# Swapping side chains in a nanobody against a fungal BolA-like protein

The surface this nanobody covers on its target, a fungal BolA-like protein, consists of helices and adjoining loops, where charged side chains lie among leucines and a valine. Every structure and binding effect described here is predicted by computation, not measured.

Target sequence: MRLLSRRAVLLRAAPRPSLPRPSSALQPPEHLNSAEADIFATLSSGLTPTALEVQDISGGCGSMYALSVTSEKFRGLSTVKRHRLVNEVLKGRVEKWHGLQVRCYLPEGK

Starting nanobody: QVQLVESGGGLVQPGRSLRLSCAASGYNLGNAIVAWYRQAPGKQRELVASISPSGSTLYADSVKGRFTISRDNGKNTVYLQMNSLKPEDTAVYYCNVLNSPYWGQGTQVTVSS

This is the structural model for those sequences.
């Protein structure tokens, strides 16, 4: 009969983790300098990327950066509009830079 | 504790208009990029429109010229005016604060004869 099991299996199981904790909060690489780490944190917060690379390409001067951002938040946007969204997330920082190279992808590589 | 509440969805005929609202509590929407996303049945969620703290707007090509995003900071509310609605606009519409993980519950829009 009456196994508590049917109901108990179902509802006691897990009120909490229904899916694995996504590593949606990427850990910044150890090699990032403080400015790169700030940019990494800003983009991680604003775009919840599944992959993110940040590199000062000005020889450490903090004036030129190369970014590679993979995020579901780009879905529905053309490449130009993805770049505009990244620039809006970086507003207040990007205006001080002399150059920026950005590549924006969806998780499936597009 | 941050909460976002979408409202204004409904069933309308093609060619009609709806205005969606995203009201926030516990967070000042004027300091954030706020976006509307939509998810149609069997499709992935996609960005529809966004508005920045400075008022700069961005639209997906599929809605440009028909939809307008705006913000009323006094009411801490972001709006999506949807004109010339088409059956392809049928979806659940979500509000999102893009600089953080905050999402609304969604509001259903159905465009059908």
């Amino acid at each position: 009969m009456r196994l508590l099991s049917r109901r108990a299996v179902l509802l006691r199981a897990a009120p909490r983790p229904s899916l694995p904790r996504p590593s949606s909060a990427l850990q910044p690489p150890e090699h990032l300098n403080s400015a790169e780490a700030d940019i990494f944190a800003t983009l991680s917060s604003g775009l919840t990327p599944t992959a993110l690379e940040v590199q000062d390409i000005s020889g450490g001067c903090g004036s030129m950066y190369a970014l590679s951002v993979t995020s579901e938040k780009f879905r529905g946007l053309s490449t130009v509009k993805r770049h505009r969204l990244v620039n809006e997330v970086l507003k207040g920082r990007v205006e001080k830079w002399h150059g920026l190279q950005v590549r924006c992808y969806l998780p499936e590589g597009k | 504790q941050v909460q976002l509440v979408e409202s204004g969805g409904g069933l309308v005929q093609p060619g009609r208009s709806l205005r969606l609202s995203c009201a926030a509590s516990g967070y000042n929407l004027g300091n954030a990029i706020v976006a509307w996303y939509r998810q149609a049945p069997g499709k992935q969620r996609e960005l529809v429109a966004s508005i920045s703290p400075s008022g700069s707007t961005l639209y997906a090509d599929s809605v440009k010229g028909r939809f307008t995003i705006s913000r009323d900071n006094g009411k801490n509310t972001v709006y999506l005016q949807m004109n010339s609605l088409k059956p392809e606009d049928t979806a659940v519409y979500y509000c999102n604060v893009l600089n953080s993980p905050y999402w609304g519950q969604g509001t259903q829009v159905t465009v059908s004869s």

Numbering runs sequentially along each chain and follows no antibody scheme. Residues belong to the nanobody unless marked as the target's.

At the start, Ile33 in CDR1 rests against target Glu88 and Val89, CDR2 reaches target Lys81 and Arg84, and Leu98 in CDR3 meets target Lys73 and Leu85. Framework residues 44, 46 and 47 engage target Arg75. Each candidate is made from the working design, the best so far, and compared with it.

## Tyrosine in place of Ser100

Ser100 in CDR3 grazes target Ser45 and Lys73. What does an aromatic ring do here?

Prediction: The candidate underperforms badly in silico and is dropped. It has no reliable placement on the target, so its contacts are unknown; the ring may be too bulky.

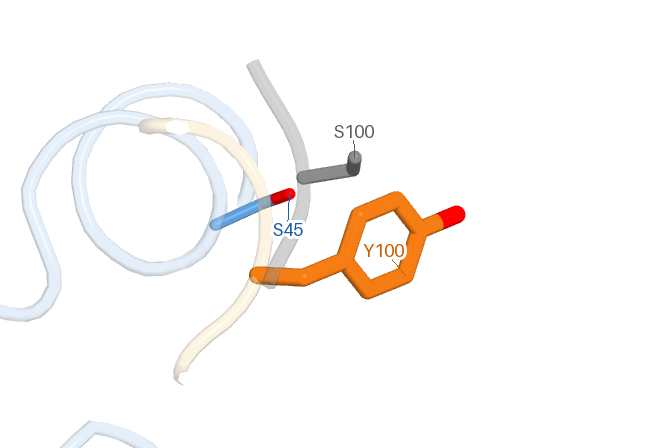
Tyrosine in place of Ser100 is shown by target Ser45, with the old side chain gray, the new one orange and target residues blue, as in every close-up. Here and below, any dashes link polar atoms that lie close in one sampled model; the description keeps to bonds found in a majority of the models.

## Valine in place of Ser52, arginine in place of Ser100

Ser52 in CDR2 brushes target Glu88, while Ser100 lightly touches target Ser45 and Lys73. How do a branched hydrophobe and a positive charge fare?

Prediction: The calculation strongly disfavors the pair, and the working design stays. No dependable pose emerges. Crowding at position 100 would also fit the tyrosine result, but either swap could be responsible.

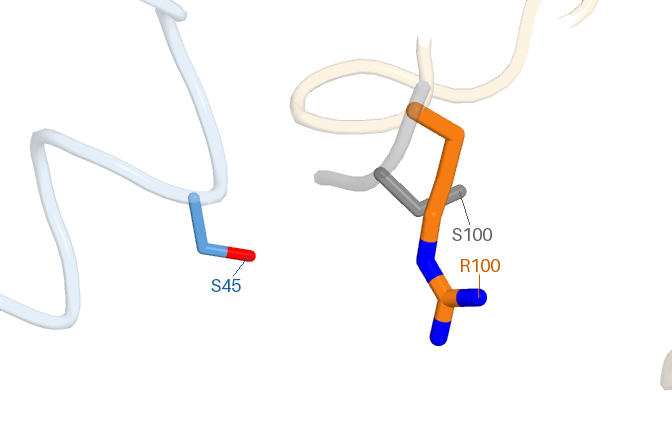
Arginine in place of Ser100 appears with target Ser45, the candidate laid onto the earlier pose.

## Threonine in place of Ser52, tyrosine in place of Ser56

Both CDR2 serines make only glancing contact with target Glu88. What happens when they grow but keep their hydroxyls?

Prediction: This candidate underperforms by a wide margin in silico and is set aside. Its pose is uncertain. Space may be short, though the pair cannot reveal at which position.

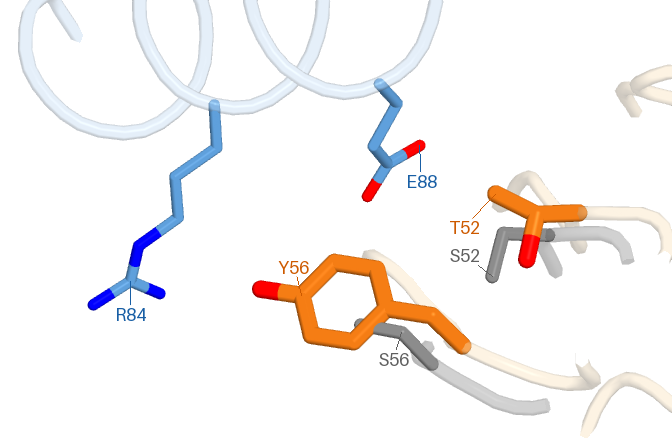
Threonine in place of Ser52 and tyrosine in place of Ser56 are drawn with target Arg84 and Glu88.

## Asparagine in place of Ser52

Ser52 just reaches target Glu88. How does an amide compare with its hydroxyl?

Prediction: Asparagine is heavily disfavored by the calculation, so serine stays. The complex cannot be modelled with confidence. Since this lone swap preserves polarity, size or shape is the likelier problem.

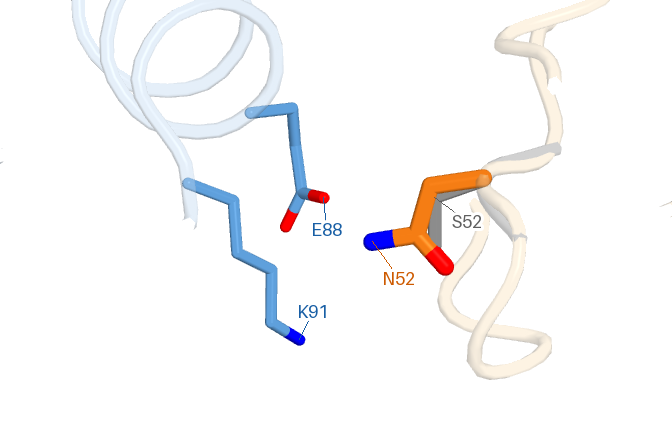
Asparagine in place of Ser52 is overlaid on the earlier pose, with target Glu88 and Lys91.

## Histidine in place of Tyr59

Tyr59 in CDR2 hydrogen-bonds through its backbone to target Lys81. What follows from a smaller ring?

Prediction: Histidine outperforms tyrosine in silico, and this becomes the working design. The backbone bond persists, while framework Tyr37 loses its hydrogen bond and packing with target Lys73. These contacts do not explain the gain.

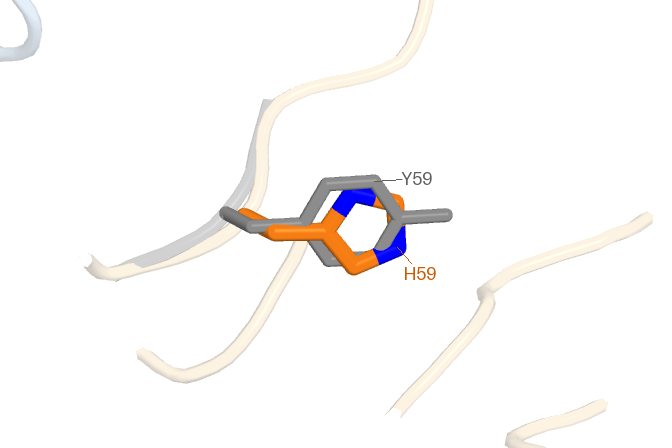
Histidine in place of Tyr59 is shown with the old binder laid onto the new pose and no target residue close enough to draw.

## Threonine in place of Ser50, leucine in place of Ser56

In CDR2, Ser50 skims target Leu85 and Ser56 skims target Glu88. What does extra hydrocarbon do at these sites?

Prediction: The pair is strongly disfavored by the calculation and is discarded. No trustworthy pose results. Either larger side chain might crowd the target's helix.

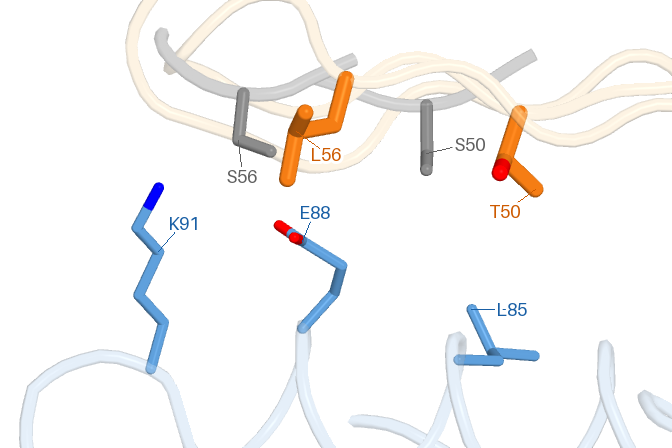
Threonine in place of Ser50 and leucine in place of Ser56 appear with target Leu85, Glu88 and Lys91.

## Isoleucine in place of Leu98

Leu98 lies against target Lys73 and Leu85, and its backbone hydrogen-bonds to that lysine. How does its isomer fare?

Prediction: In silico, isoleucine underperforms severely, and leucine is retained. The binder's position becomes uncertain. Isoleucine is similarly hydrophobic but branches nearer the backbone, suggesting that shape matters here.

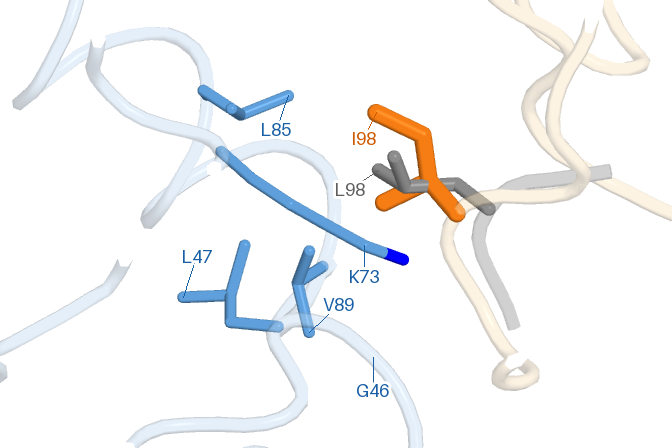
Isoleucine in place of Leu98 is drawn with target Gly46, Leu47, Lys73, Leu85 and Val89.

## Aspartate in place of Ser54, threonine in place of Leu58

In the working design's CDR2, Ser54 grazes target Lys91, and Leu58 nestles against target Leu77, Lys81, Arg84 and Leu85. What does greater polarity bring?

Prediction: The calculation strongly disfavors this candidate, which goes no further. It yields no credible pose. Threonine may cover the hydrophobic patch poorly, or aspartate may be repelled by target Glu88.

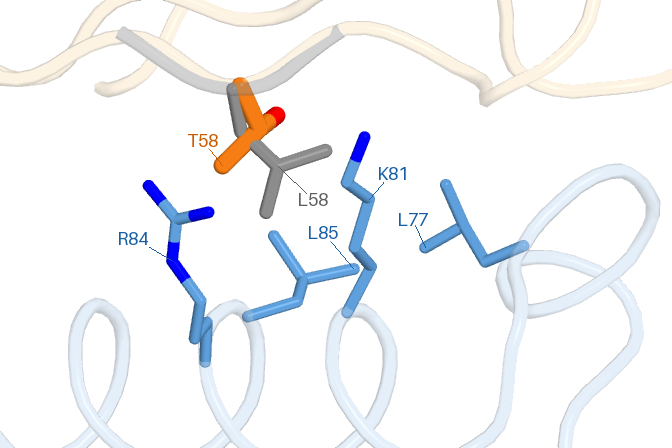
Threonine in place of Leu58 is laid onto the earlier pose, with target Leu77, Lys81, Arg84 and Leu85.

## Alanine in place of Ser56, glutamine in place of Asn99

Ser56 brushes target Glu88, and Asn99 in CDR3 brushes target Ser45 and Gly46. What comes of removing a hydroxyl and lengthening an amide?

Prediction: This candidate is favored by the calculation, and both swaps carry forward. Ala56 still only grazes target Glu88, while Gln99 rests on target Gly46 and makes a backbone hydrogen bond to target Ser45. That closer fit may help, but neither swap can be credited separately.

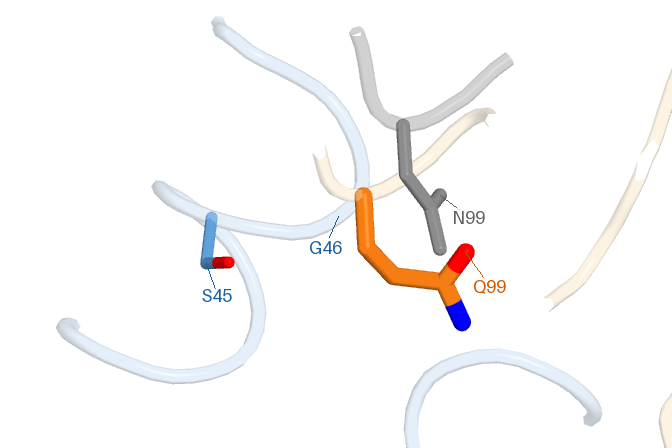
Glutamine in place of Asn99 is shown with target Ser45 and Gly46.

## Alanine in place of Thr57

Thr57 in CDR2 has no consistent target contact in the current working design. What does trimming it do?

Prediction: The candidate performs about the same in silico, so threonine remains. Ala57 lightly touches target Arg84, and Ser52 now leans against target Glu88. The threonine side chain seems to contribute little in this setting.

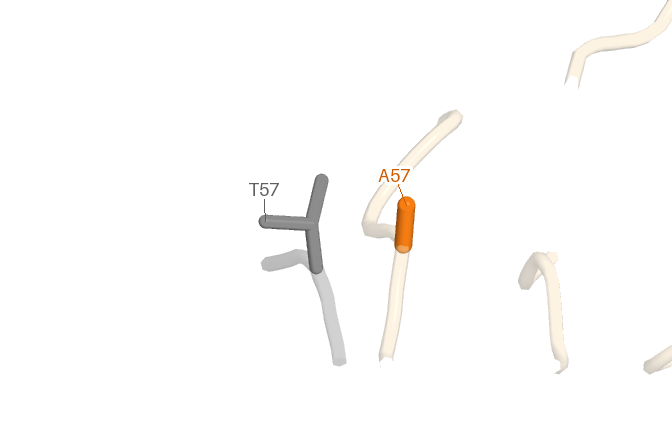
Alanine in place of Thr57 is shown with no target residue near enough to draw.

## Asparagine in place of Ala56, tyrosine in place of His59

Ala56 skims target Glu88, and the His59 backbone bonds to target Lys81. How does an amide fare alongside the original ring?

Prediction: The pair underperforms in silico and is not kept. Asn56 nevertheless contacts and hydrogen-bonds to target Glu88, and Tyr59 keeps the backbone bond. Tyr37 and Ser100 also gain hydrogen bonds to target Lys73. The added contacts do not explain the decline, though it agrees with the earlier preference for histidine.

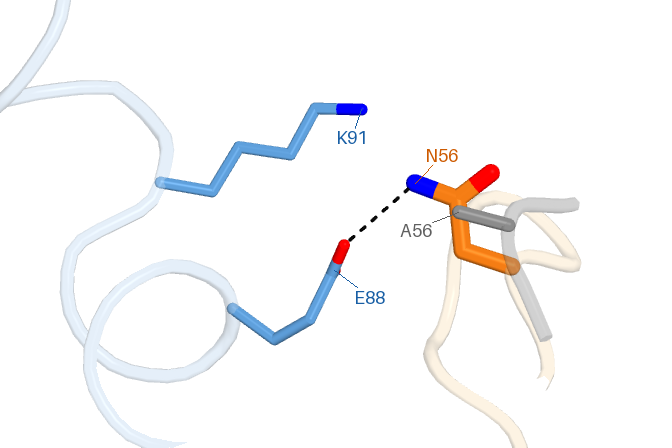
Asparagine in place of Ala56 appears with target Glu88 and Lys91.

## Isoleucine in place of Ser52, tyrosine in place of Leu98

Ser52 now hydrogen-bonds to target Glu88, while Leu98 keeps its backbone bond to target Lys73 and its packing there and at target Leu85. What do larger side chains do?

Prediction: Strongly disfavored by the calculation, this candidate is dropped. Its placement is unreliable. Isoleucine cannot supply serine's hydroxyl, and tyrosine may overfill leucine's space; either could be enough.

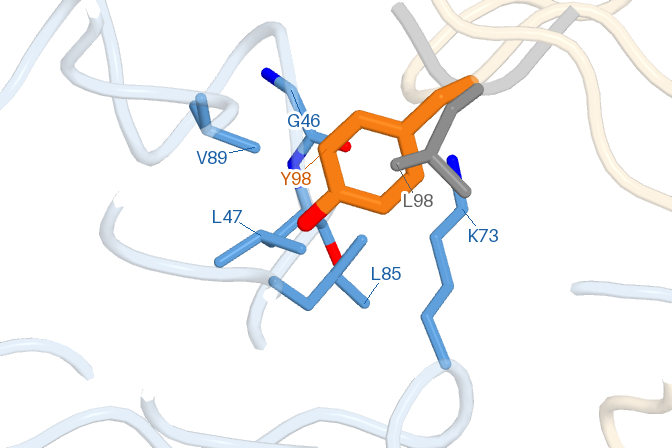
Tyrosine in place of Leu98 is overlaid on the earlier pose, with target Gly46, Leu47, Lys73, Leu85 and Val89.

## Valine in place of Ala32, isoleucine in place of Leu58

Ala32 in CDR1 has no lasting target contact, whereas Leu58 sits against target Leu77, Lys81, Arg84 and Leu85. What is the effect of branching near the backbone at both sites?

Prediction: The candidate outperforms the working design in silico and replaces it. Val32 also lacks steady target contact, and Ile58 retains leucine's partners except target Leu77. Such branching suits extended strands and might steady the binder, but the contacts neither explain the gain nor assign it to one swap.

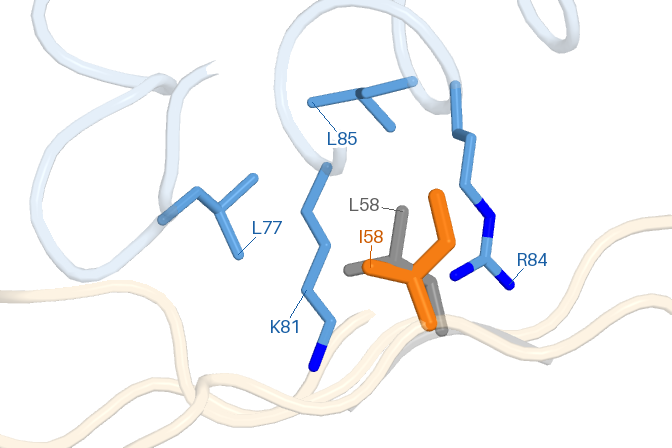
Isoleucine in place of Leu58 is drawn with target Leu77, Lys81, Arg84 and Leu85.

## Serine in place of Ala56, asparagine in place of Gln99

Ala56 grazes target Glu88, and Gln99 rests on target Gly46. How do the original residues fare in this setting?

Prediction: The calculation disfavors the reversal, so alanine and glutamine stay. Ser56 hydrogen-bonds to target Glu88, and Asn99 lies against target Ser45 and Gly46. Again an added bond at position 56 brings no net gain, perhaps because exposed polar groups already bond well with water.

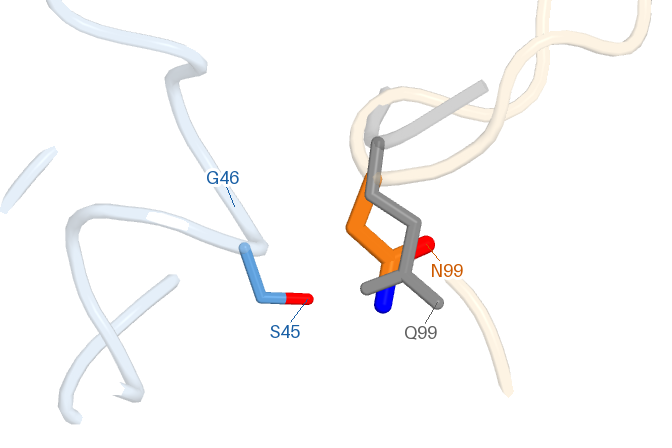
Asparagine in place of Gln99 is shown with target Ser45 and Gly46.

## Tyrosine in place of Ile33, histidine in place of Ser54

Ile33 presses against target Glu88 and Val89, and Ser54 now brushes target Glu88. What happens with rings at both positions?

Prediction: The pair underperforms drastically in silico, leaving the working design unchanged. No convincing pose is found. Either ring could crowd the surface around target Glu88.

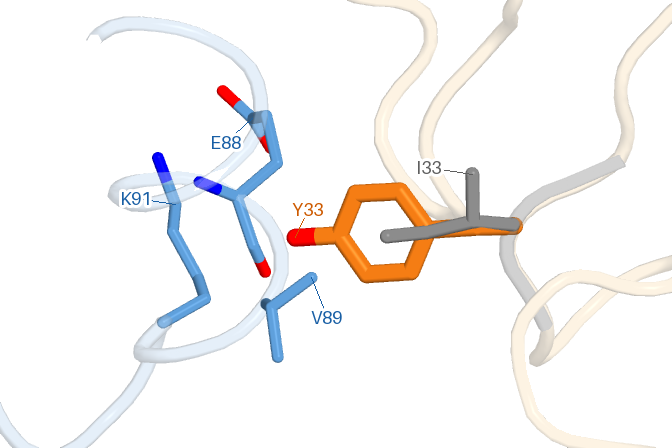
Tyrosine in place of Ile33 is laid onto the earlier pose, with target Glu88, Val89 and Lys91.

## Phenylalanine in place of Ile33, asparagine in place of Gln99

Ile33 contacts target Glu88 and Val89, and Gln99 contacts target Gly46. How does a nonpolar ring fare with a shorter amide?

Prediction: This combination is heavily disfavored by the calculation and is set aside. Its pose is unresolved. Earlier designs with Asn99 had defined poses, which casts suspicion on the ring without isolating it.

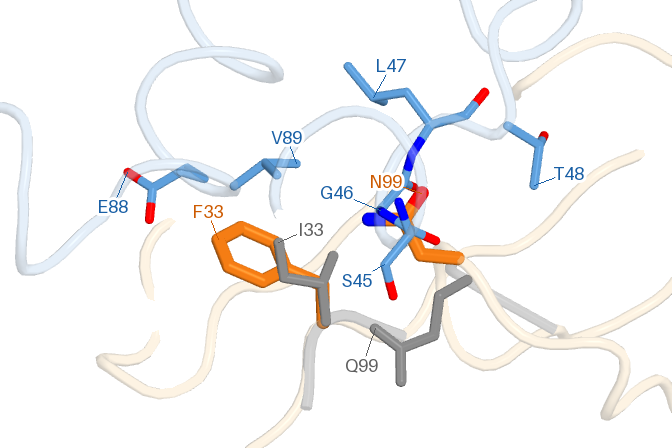
Phenylalanine in place of Ile33 and asparagine in place of Gln99 are overlaid on the earlier pose, with target Ser45, Gly46, Leu47, Thr48, Glu88 and Val89.

## Alanine in place of Thr57, asparagine in place of Gln99

The Thr57 backbone now hydrogen-bonds to target Arg84, while Gln99 lies on target Gly46. What does shortening both do?

Prediction: In silico the candidate underperforms greatly, and neither swap is kept. Ala57 and Asn99 preserve those same contacts, leaving the drop unexplained. Ala57 made little difference in an earlier design, so Asn99 or the combination may be responsible.

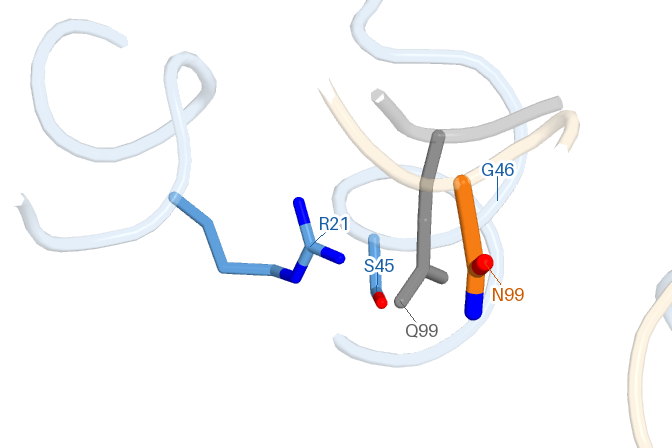
Asparagine in place of Gln99 appears with target Arg21, Ser45 and Gly46, the old binder laid onto the new pose.

## Glutamate in place of Leu98

Leu98 rests against target Leu85 and bonds through its backbone to target Lys73. What does a negative charge do beside that lysine?

Prediction: Glutamate is strongly disfavored by the calculation, and leucine stays. No reliable pose remains. Together with the isoleucine and tyrosine candidates, this suggests a site that needs both leucine's hydrophobicity and its shape.

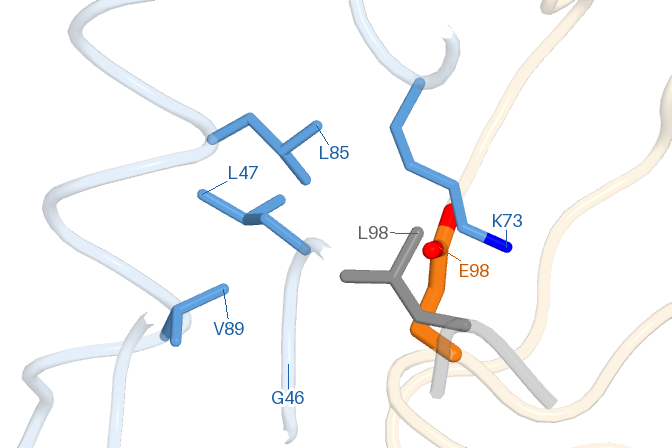
Glutamate in place of Leu98 is laid onto the earlier pose, with target Gly46, Leu47, Lys73, Leu85 and Val89.

## The resulting nanobody

The best design overall carries Val32, Ala56, Ile58, His59 and Gln99. It far outperforms the start in silico, and its interface is predicted with confidence.

Final sequence: QVQLVESGGGLVQPGRSLRLSCAASGYNLGNVIVAWYRQAPGKQRELVASISPSGATIHADSVKGRFTISRDNGKNTVYLQMNSLKPEDTAVYYCNVLQSPYWGQGTQVTVSS

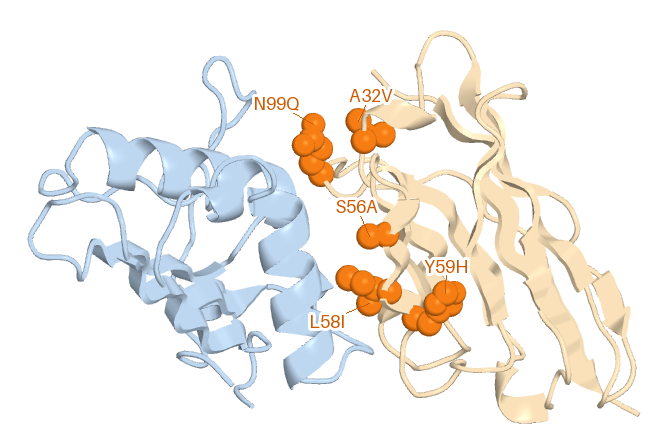
The whole final complex shows the target in pale blue, the binder in pale orange and the side chains that differ from the start as orange spheres.

## What this target wants from a binder

The predictions favor aliphatic side chains against the target's helices: Ile33 on target Glu88 and Val89, Ile58 on target Lys81, Arg84 and Leu85, and Leu98 on target Leu85. They also favor a small hydroxyl at position 52, bonding to target Glu88, and histidine over tyrosine at 59. Ala56 with Gln99, which rests on target Gly46, and Val32 with Ile58 are supported only as pairs.

The backbones of residues 57, 59 and 98 hydrogen-bond to target Arg84, Lys81 and Lys73, respectively. In the framework, Gln44, Glu46 and Leu47 hold target Arg75, and Asp61 forms a salt bridge with target Lys81, which also has the like-charged Lys64 nearby. These framework positions were never varied.

The calculations argue against replacing Leu98 or enlarging Ser52 or Ser100. On the weaker evidence of paired swaps, they also discourage rings at 33, bulk at 50, 54 or 56, and aspartate at 54 with threonine at 58. At this surface, they appear to favor close shape matching over additional hydrogen bonds.